The target is 8-oxo-dGTP diphosphatase from the Microgenomates group.

Target sequence: MRKFAVAAVIRQGNKILLHQRSMSSRGQAGKWENAGGEVENDETPEQAIVREIMEELNVVFVPGKILYEDDFENGEDVWHVMVFGGTITGSPKIVSEEISMSLKWYEISKLNEVDLASYTRQDFLKFGWVK

Starting minibinder: NEEEEEKAYEVLKELLKLYFKKKGRKKMTEEEITEYLEKQGYSKNFIKFVIRIIKDTPLKKVLL

Here is the predicted structure of the unmutated complex.
């Protein structure tokens, strides 16, 4: 089945905002990633990422350009993932502890030290932010 | 100014919450946004500022 997902690289200067996946998460529990989620029916990718960031972090995300997009297989599904760069206005906070257990602004230069979700590390490899 | 911009983004957050709660997620016209915000008690000048922010950023692709 073909599915669509979006994620946000939320940047302020030399830092990006990551959330730590809750320990109840189905995969990559406790790992750090960009906030995001699945695109719903009747939704554009821009609408989806603005909705997901509001639902997860209670802030307005202003999406910029797509930094990366590609397809990948996961079981019988083919996912199209779009990673947006952009900014937020306001103070982000965890809305649901079932989704996020922590939030942190990380310096891009120190991302090698972060326990990143596997797909997030792959994205950051492409951006030159990790080795 | 930055203080007015922060207030505008708080209003935008409430508009986005309203938009995402609606079944079908029908986009709003500028007139509909204006009428809604007038009912909430915001001044016409402030409402024009909120709409300018929407139109000058990619948020227009979300709300309009």
């Amino acid at each position: 089945m073909r599915k669509f997902a979006v994620a946000a690289v939320i940047r302020q200067g030399n830092k990006i905002l990551l959330h730590q996946r809750s320990m109840s998460s189905r995969g990559q529990a406790g790992k750090w990633e960009n906030a995001g989620g699945e695109v719903e029916n009747d939704e554009t990718p821009e609408q989806a990422i603005v909705r997901e960031i509001m639902e997860e972090l209670n802030v307005v995300f202003v999406p910029g350009k797509i930094l990366y997009e590609d397809d990948f297989e996961n079981g019988e599904d083919v996912w199209h993932v779009m990673v947006f760069g952009g900014t937020i206005t306001g103070s982000p906070k965890i809305v649901s502890e079932e989704i996020s257990m922590s939030l942190k602004w990380y310096e891009i230069s120190k991302l090698n030290e972060v326990d990143l979700a596997s797909y997030t590390r792959q994205d950051f490899l492409k951006f030159g932010w990790v080795k | 100014n930055e203080e007015e911009e922060e207030k505008a983004y708080e209003v935008l957050k409430e508009l986005l919450k309203l938009y995402f709660k609606k079944k079908g997620r029908k986009k709003m016209t500028e007139e509909e946004i204006t009428e809604y915000l007038e009912k909430q008690g915001y001044s016409k000048n402030f409402i024009k500022f909120v709409i300018r922010i929407i139109k000058d950023t990619p948020l227009k692709k979300v709300l309009l």

Every structure and binding effect here comes from computation, not from measurement.

For the p.Leu12Lys/p.Lys13Arg variant, binding to the target probably deteriorates sharply. In the template, our starting design, Leu12 on the first helix grazes target Val60, while Lys13 rests against Val60 and Asn58 and hydrogen-bonds to the Asn58 backbone. The variant finds no reliable pose. A new charge beside a valine may be costly, but we cannot separate the two swaps.

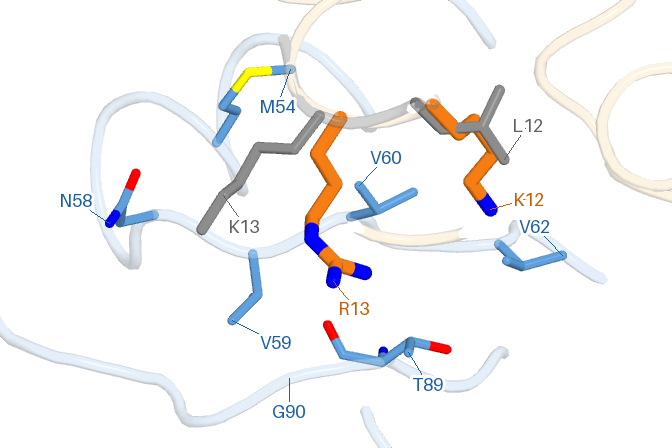
Here is p.Leu12Lys/p.Lys13Arg laid onto the template's pose near target Asn58 and Val60, with old side chains gray, new ones orange and target residues blue. Each close-up shows one of several predicted models, with close polar atoms joined by dashes; a bond that most other predictions lack is treated as absent in the text.

With p.Val62Leu in place, predicted binding is weaker than for the template. Binder Val62, on the fourth helix, sits against target Glu46, Gln47 and Val50, and its backbone hydrogen-bonds to Gln47. Leucine leaves the docking uncertain, perhaps because it is too long for this spot.

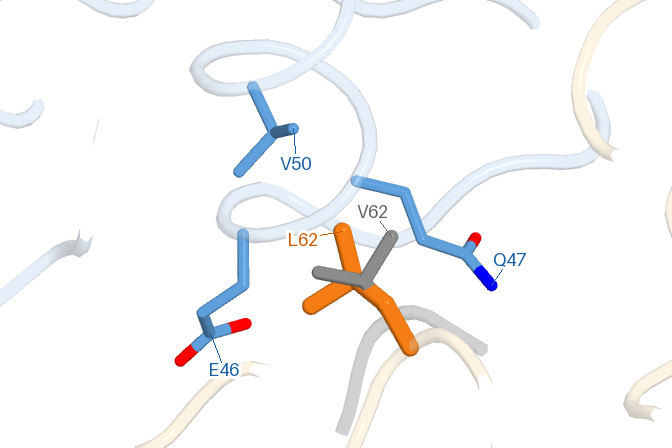
The p.Val62Leu swap is shown with target Glu46, Gln47 and Val50.

Following p.Leu12Glu/p.Phe20Tyr, the modelled complex is far less stable. Binder Phe20 lies across Gln47, Val50, Arg51 and Met54 of a target helix. Both swaps bring polar groups to largely greasy contacts, which may be why no convincing pose emerges.

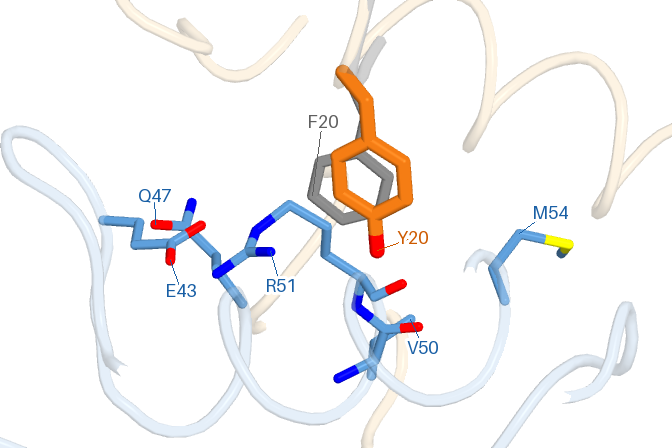
The p.Phe20Tyr swap is shown with target Gln47, Val50, Arg51 and Met54.

The p.Leu12Ile variant is expected to bind more strongly than the template. Where leucine only brushes target Val60, isoleucine settles against it, although binder Lys17 loses its hydrogen bond to target Asn58. Branching closer to the backbone seems to put hydrophobic bulk where the valine can meet it. This becomes our template.

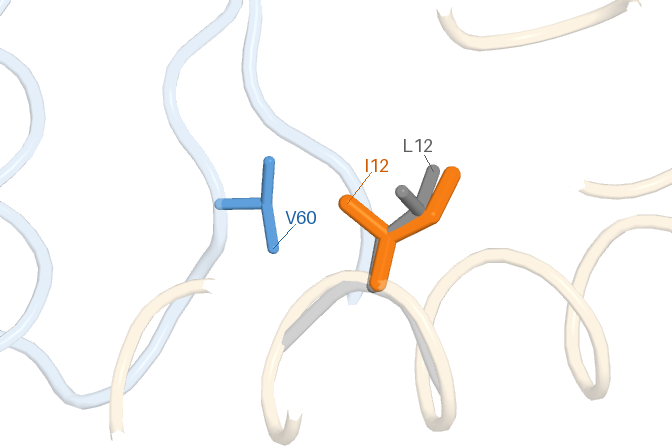
The p.Leu12Ile swap is shown beside target Val60.

For p.Tyr9Phe, binding probably persists about unchanged. Tyr9, on the first helix, touches target Val60 and Thr89; phenylalanine keeps both and adds target Val62. The ring, then, appears to matter more than the hydroxyl. We keep tyrosine.

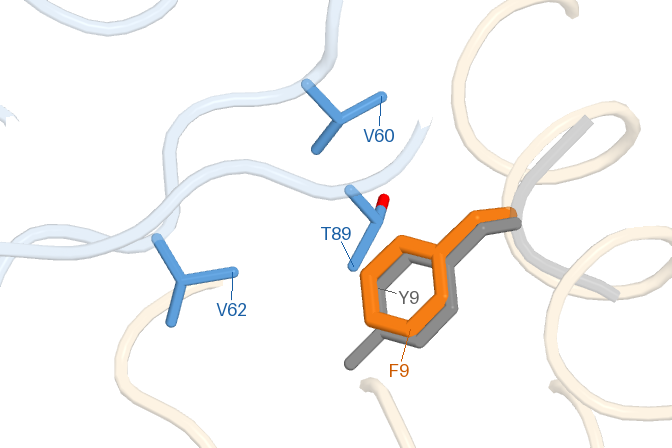
The p.Tyr9Phe swap is shown with target Val60, Val62 and Thr89.

With p.Lys13Thr in place, computed binding is much weaker. The template's lysine stretches along target Met54 and Val60 to the backbone of Asn58. With threonine, no dependable pose remains. It is presumably too short to cover that surface, and it suits a helix less well.

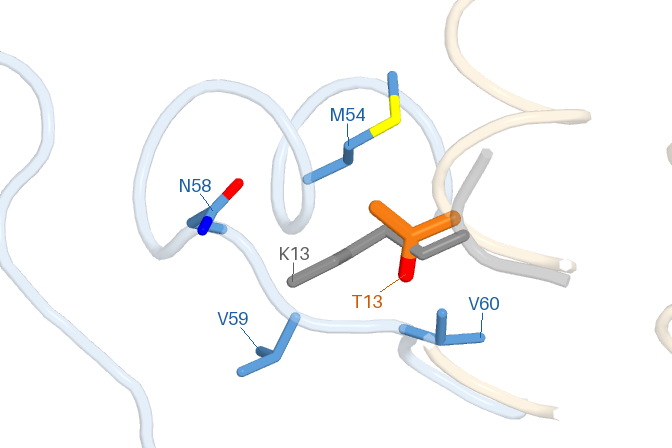
The p.Lys13Thr swap is shown with target Met54, Asn58, Val59 and Val60.

Following p.Leu16Thr/p.Phe20Val/p.Pro58Val, the complex is predicted to be about equally stable. On the first helix, Thr16 keeps target Met54 but gives up Val50 and Val60, while Val20 keeps Arg51 and Met54, trading Gln47 and Val50 for Glu55. On the fourth, Val58 adds target Glu46 to proline's contact with Pro63. Elsewhere, binder Lys17 regains its hydrogen bond to target Asn58, and binder Tyr19 loses its own to Gln47. Gains and losses may cancel, and the template stays.

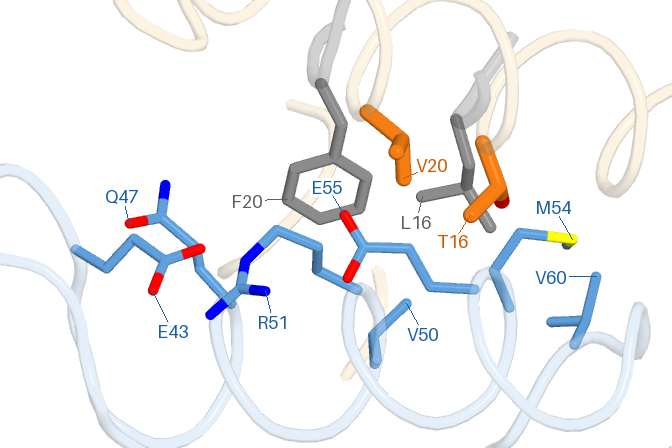
The p.Leu16Thr/p.Phe20Val swaps are shown with target Val50, Arg51, Met54, Glu55 and Val60.

The p.Tyr9Phe/p.Ile54Lys variant is expected to bind far less strongly, and has no trustworthy pose. The first swap was neutral alone, so suspicion falls on the second. Binder Ile54, on the third helix, makes no lasting contact with the target; a lysine there might disturb the binder's own fold.

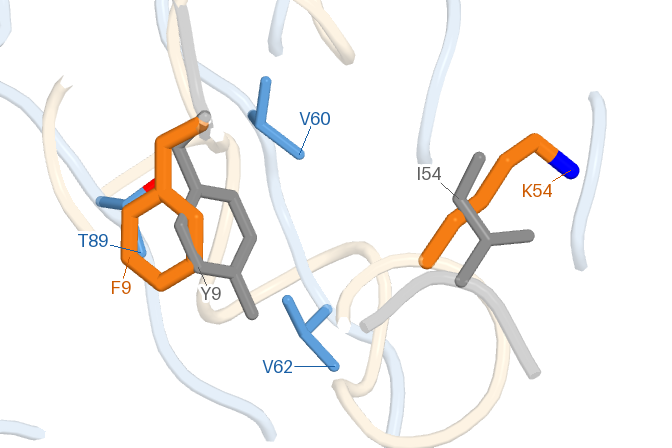
The p.Tyr9Phe/p.Ile54Lys variant is laid onto the template's pose near target Val60, Val62 and Thr89.

For p.Lys13Phe, binding probably improves. The hydrogen bond to the target backbone goes, and binder Leu16 and Lys17 slip off target Met54, but the new ring covers Met54, Asn58, Val59 and Val60. This patch apparently rewards broad hydrophobic cover, which threonine could not supply. We carry Phe13 forward.

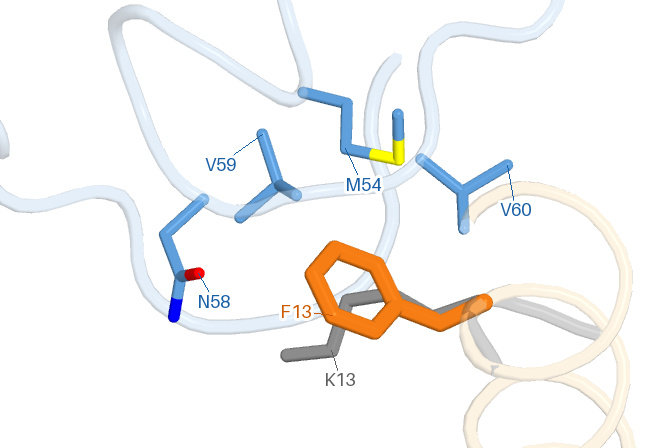
The p.Lys13Phe swap is shown with target Met54, Asn58, Val59 and Val60.

With p.Glu14Ile/p.Pro58Gly in place, predicted binding is stronger than for the template. Binder position 14 has no persistent target contact before or after. At 58, proline leans on target Pro63, whereas glycine only skims it and target Val62. These contacts do not explain the gain, but both swaps join the template.

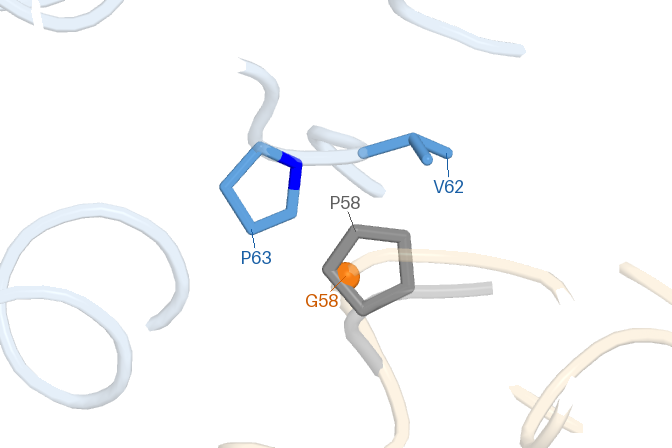
The p.Pro58Gly swap is shown with target Val62 and Pro63.

Following p.Thr57Ile, the modelled complex is much less stable. Both side chains touch target Val62 from a binder loop, so the contacts offer no explanation. Possibly threonine's hydroxyl helps shape the turn into the fourth helix.

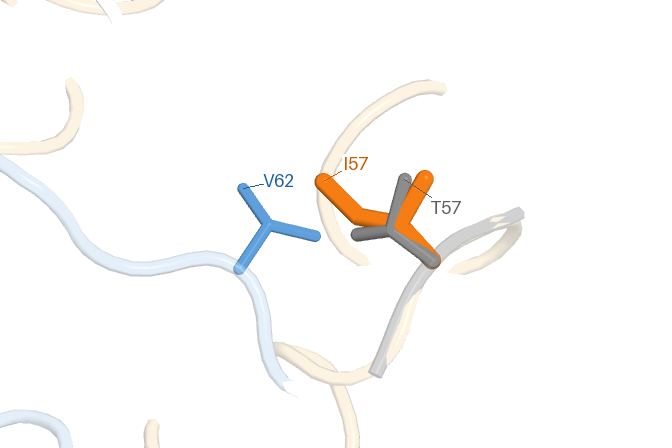
The p.Thr57Ile swap is shown beside target Val62.

The p.Leu16Tyr/p.Phe20Tyr variant is expected to bind far less strongly than the template. Position 16 keeps target Val50 but exchanges Val60 for Met54. Tyr20 hydrogen-bonds to target Gln47, yet loses all the packing phenylalanine had along that helix. New contacts from binder Gly58 and Leu59 evidently do not compensate. Tyr20 has now featured in two large setbacks, though never alone.

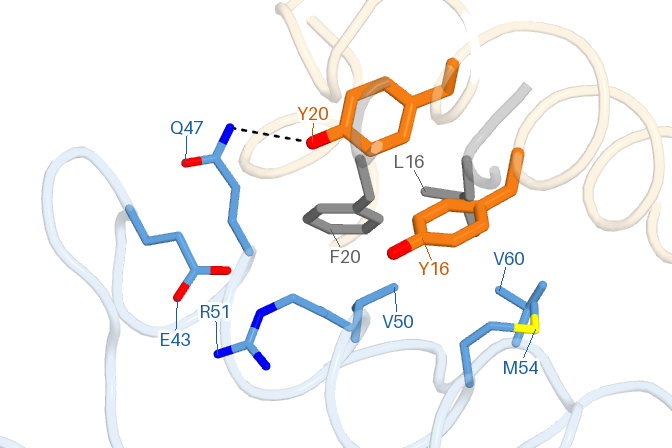
The p.Leu16Tyr/p.Phe20Tyr swaps are shown with target Gln47, Val50, Arg51, Met54 and Val60.

For p.Tyr19Leu, binding probably improves. On the first helix, tyrosine both touches target Gln47 and hydrogen-bonds to it. Leucine keeps just the touch, and binder Leu16 recovers target Met54. The smaller side chain may let the helix seat more snugly, and it enters the template.

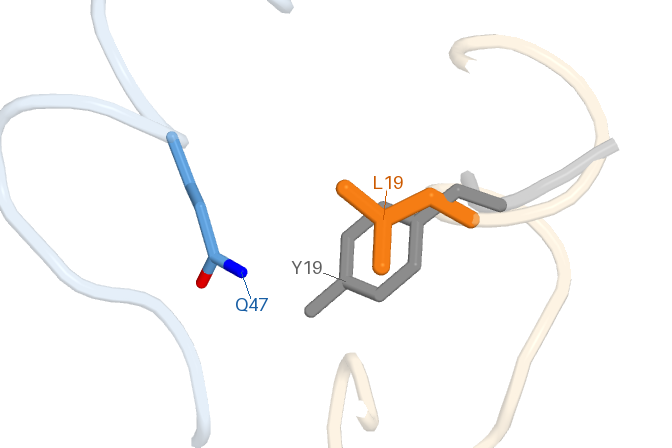
The p.Tyr19Leu swap is shown beside target Gln47.

With p.Lys27Arg/p.Leu59Glu in place, computed binding is much weaker. Loop position 27 remains marginal, brushing target Gln47 and now Thr44. On the fourth helix, Leu59 nestles against target Val60 and Val62, whereas glutamate merely skims them and their neighbours. Binder Ile12 also loses target Val60. A carboxylate on this hydrophobic strand is the likelier cause.

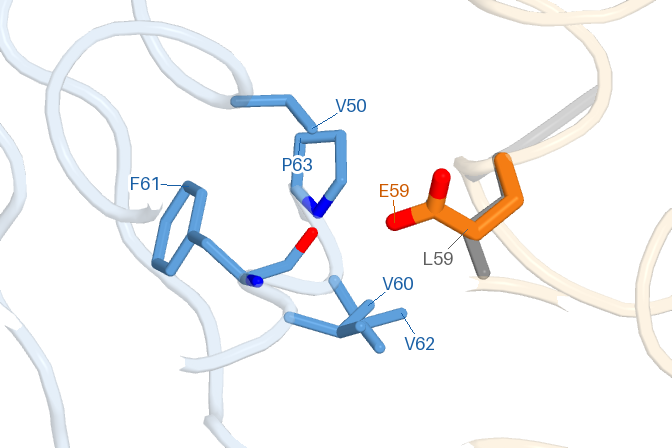
The p.Leu59Glu swap is shown with target Val50 and Val60 through Pro63.

Following p.Tyr9Glu/p.Phe13Tyr/p.Arg25Ile, the complex is predicted to be far less stable. Glu9 keeps only target Thr89, abandoning Val60 and Val62. Tyr13 gains a hydrogen bond to target Asn58 but loses Val59, and Ile12 comes off Val60. In the binder's loop, Ile25 still touches target Glu43 but cannot make arginine's salt bridges to Glu40 and Glu43. Packing and charge pairing suffer together, so we cannot single out one swap.

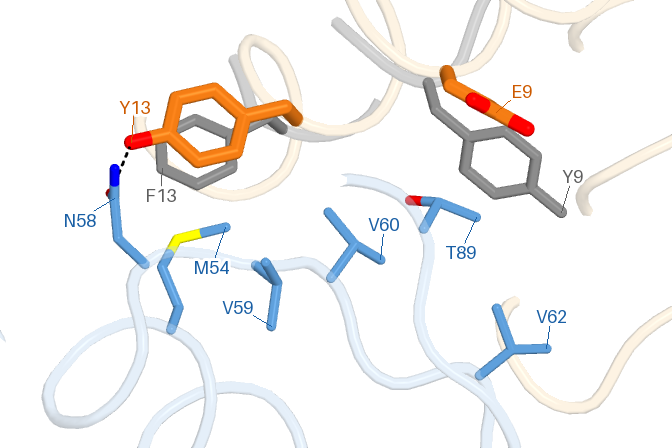
The p.Tyr9Glu/p.Phe13Tyr swaps are shown with target Asn58, Val59, Val60, Val62 and Thr89.

The p.Arg25Lys/p.Lys27Pro/p.Gln40Glu variant is expected to bind more strongly. Lys25 keeps the salt bridges to target Glu40 and Glu43 and adds one to Asp42, though it still lies near the like-charged Arg51. Pro27, like the lysine before it, grazes target Gln47, and binder position 40, on the second helix, still has no steady contact. Binder Val62 loses its backbone hydrogen bond to Gln47. Fuller pairing with the acidic loop is a plausible reason for the gain, but the three swaps come, and are kept, together.

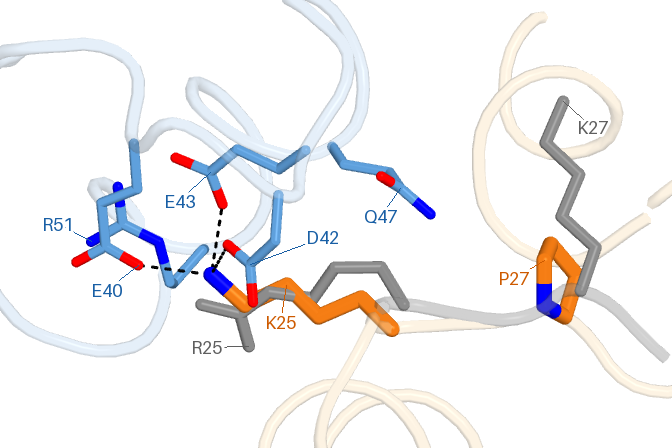
The p.Arg25Lys/p.Lys27Pro swaps are shown with target Glu40, Asp42, Glu43, Gln47 and Arg51.

For p.Leu59Phe, binding probably deteriorates sharply. The ring adds target Val50, Phe61 and Pro63 to leucine's two valines. But binder Tyr9 and Ile12 lose target Val60, and Phe13 loses target Val59. The extra bulk seems to lever the first helix away, so we keep leucine.

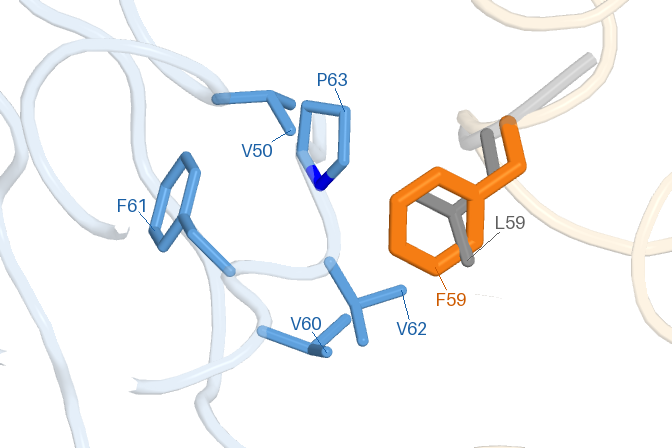
The p.Leu59Phe swap is shown with target Val50 and Val60 through Pro63.

That leaves the best design, p.Leu12Ile/p.Lys13Phe/p.Glu14Ile/p.Tyr19Leu/p.Arg25Lys/p.Lys27Pro/p.Gln40Glu/p.Pro58Gly, with a confidently modelled interface and far better predicted binding than the start.

Final sequence: NEEEEEKAYEVIFILLKLLFKKKGKKPMTEEEITEYLEKEGYSKNFIKFVIRIIKDTGLKKVLL

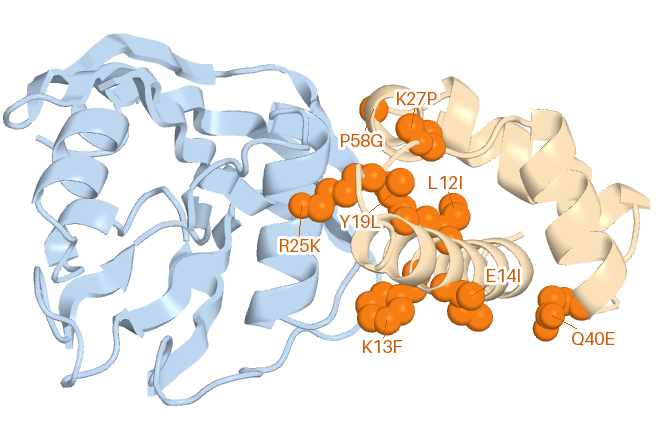
The whole final complex has the target in pale blue, the binder in pale orange and the side chains that differ from the start as orange spheres.

So what does this target want? The predictions favor hydrophobic cover over its Val50, Met54, Val60 and Val62. The binder's first helix supplies an aromatic ring at 9, isoleucine at 12, phenylalanine at 13 and leucine at 19. Leu16 and Phe20 complete that face, although smaller residues there are tolerated alongside Val58. Toward the binder's far end, the predictions favor threonine at 57, leucine at 59 and valine at 62. They also favor a positive charge at 25, facing the target's acidic Glu40, Asp42 and Glu43.

They argue against a short side chain at 13 and against extra bulk at 57, 59 or 62. Less certainly, since these swaps come in combinations, they discourage charges at 9, 12, 54 and 59, and tyrosine at 20. Across these models, a close hydrophobic fit appears to be worth more than an extra hydrogen bond.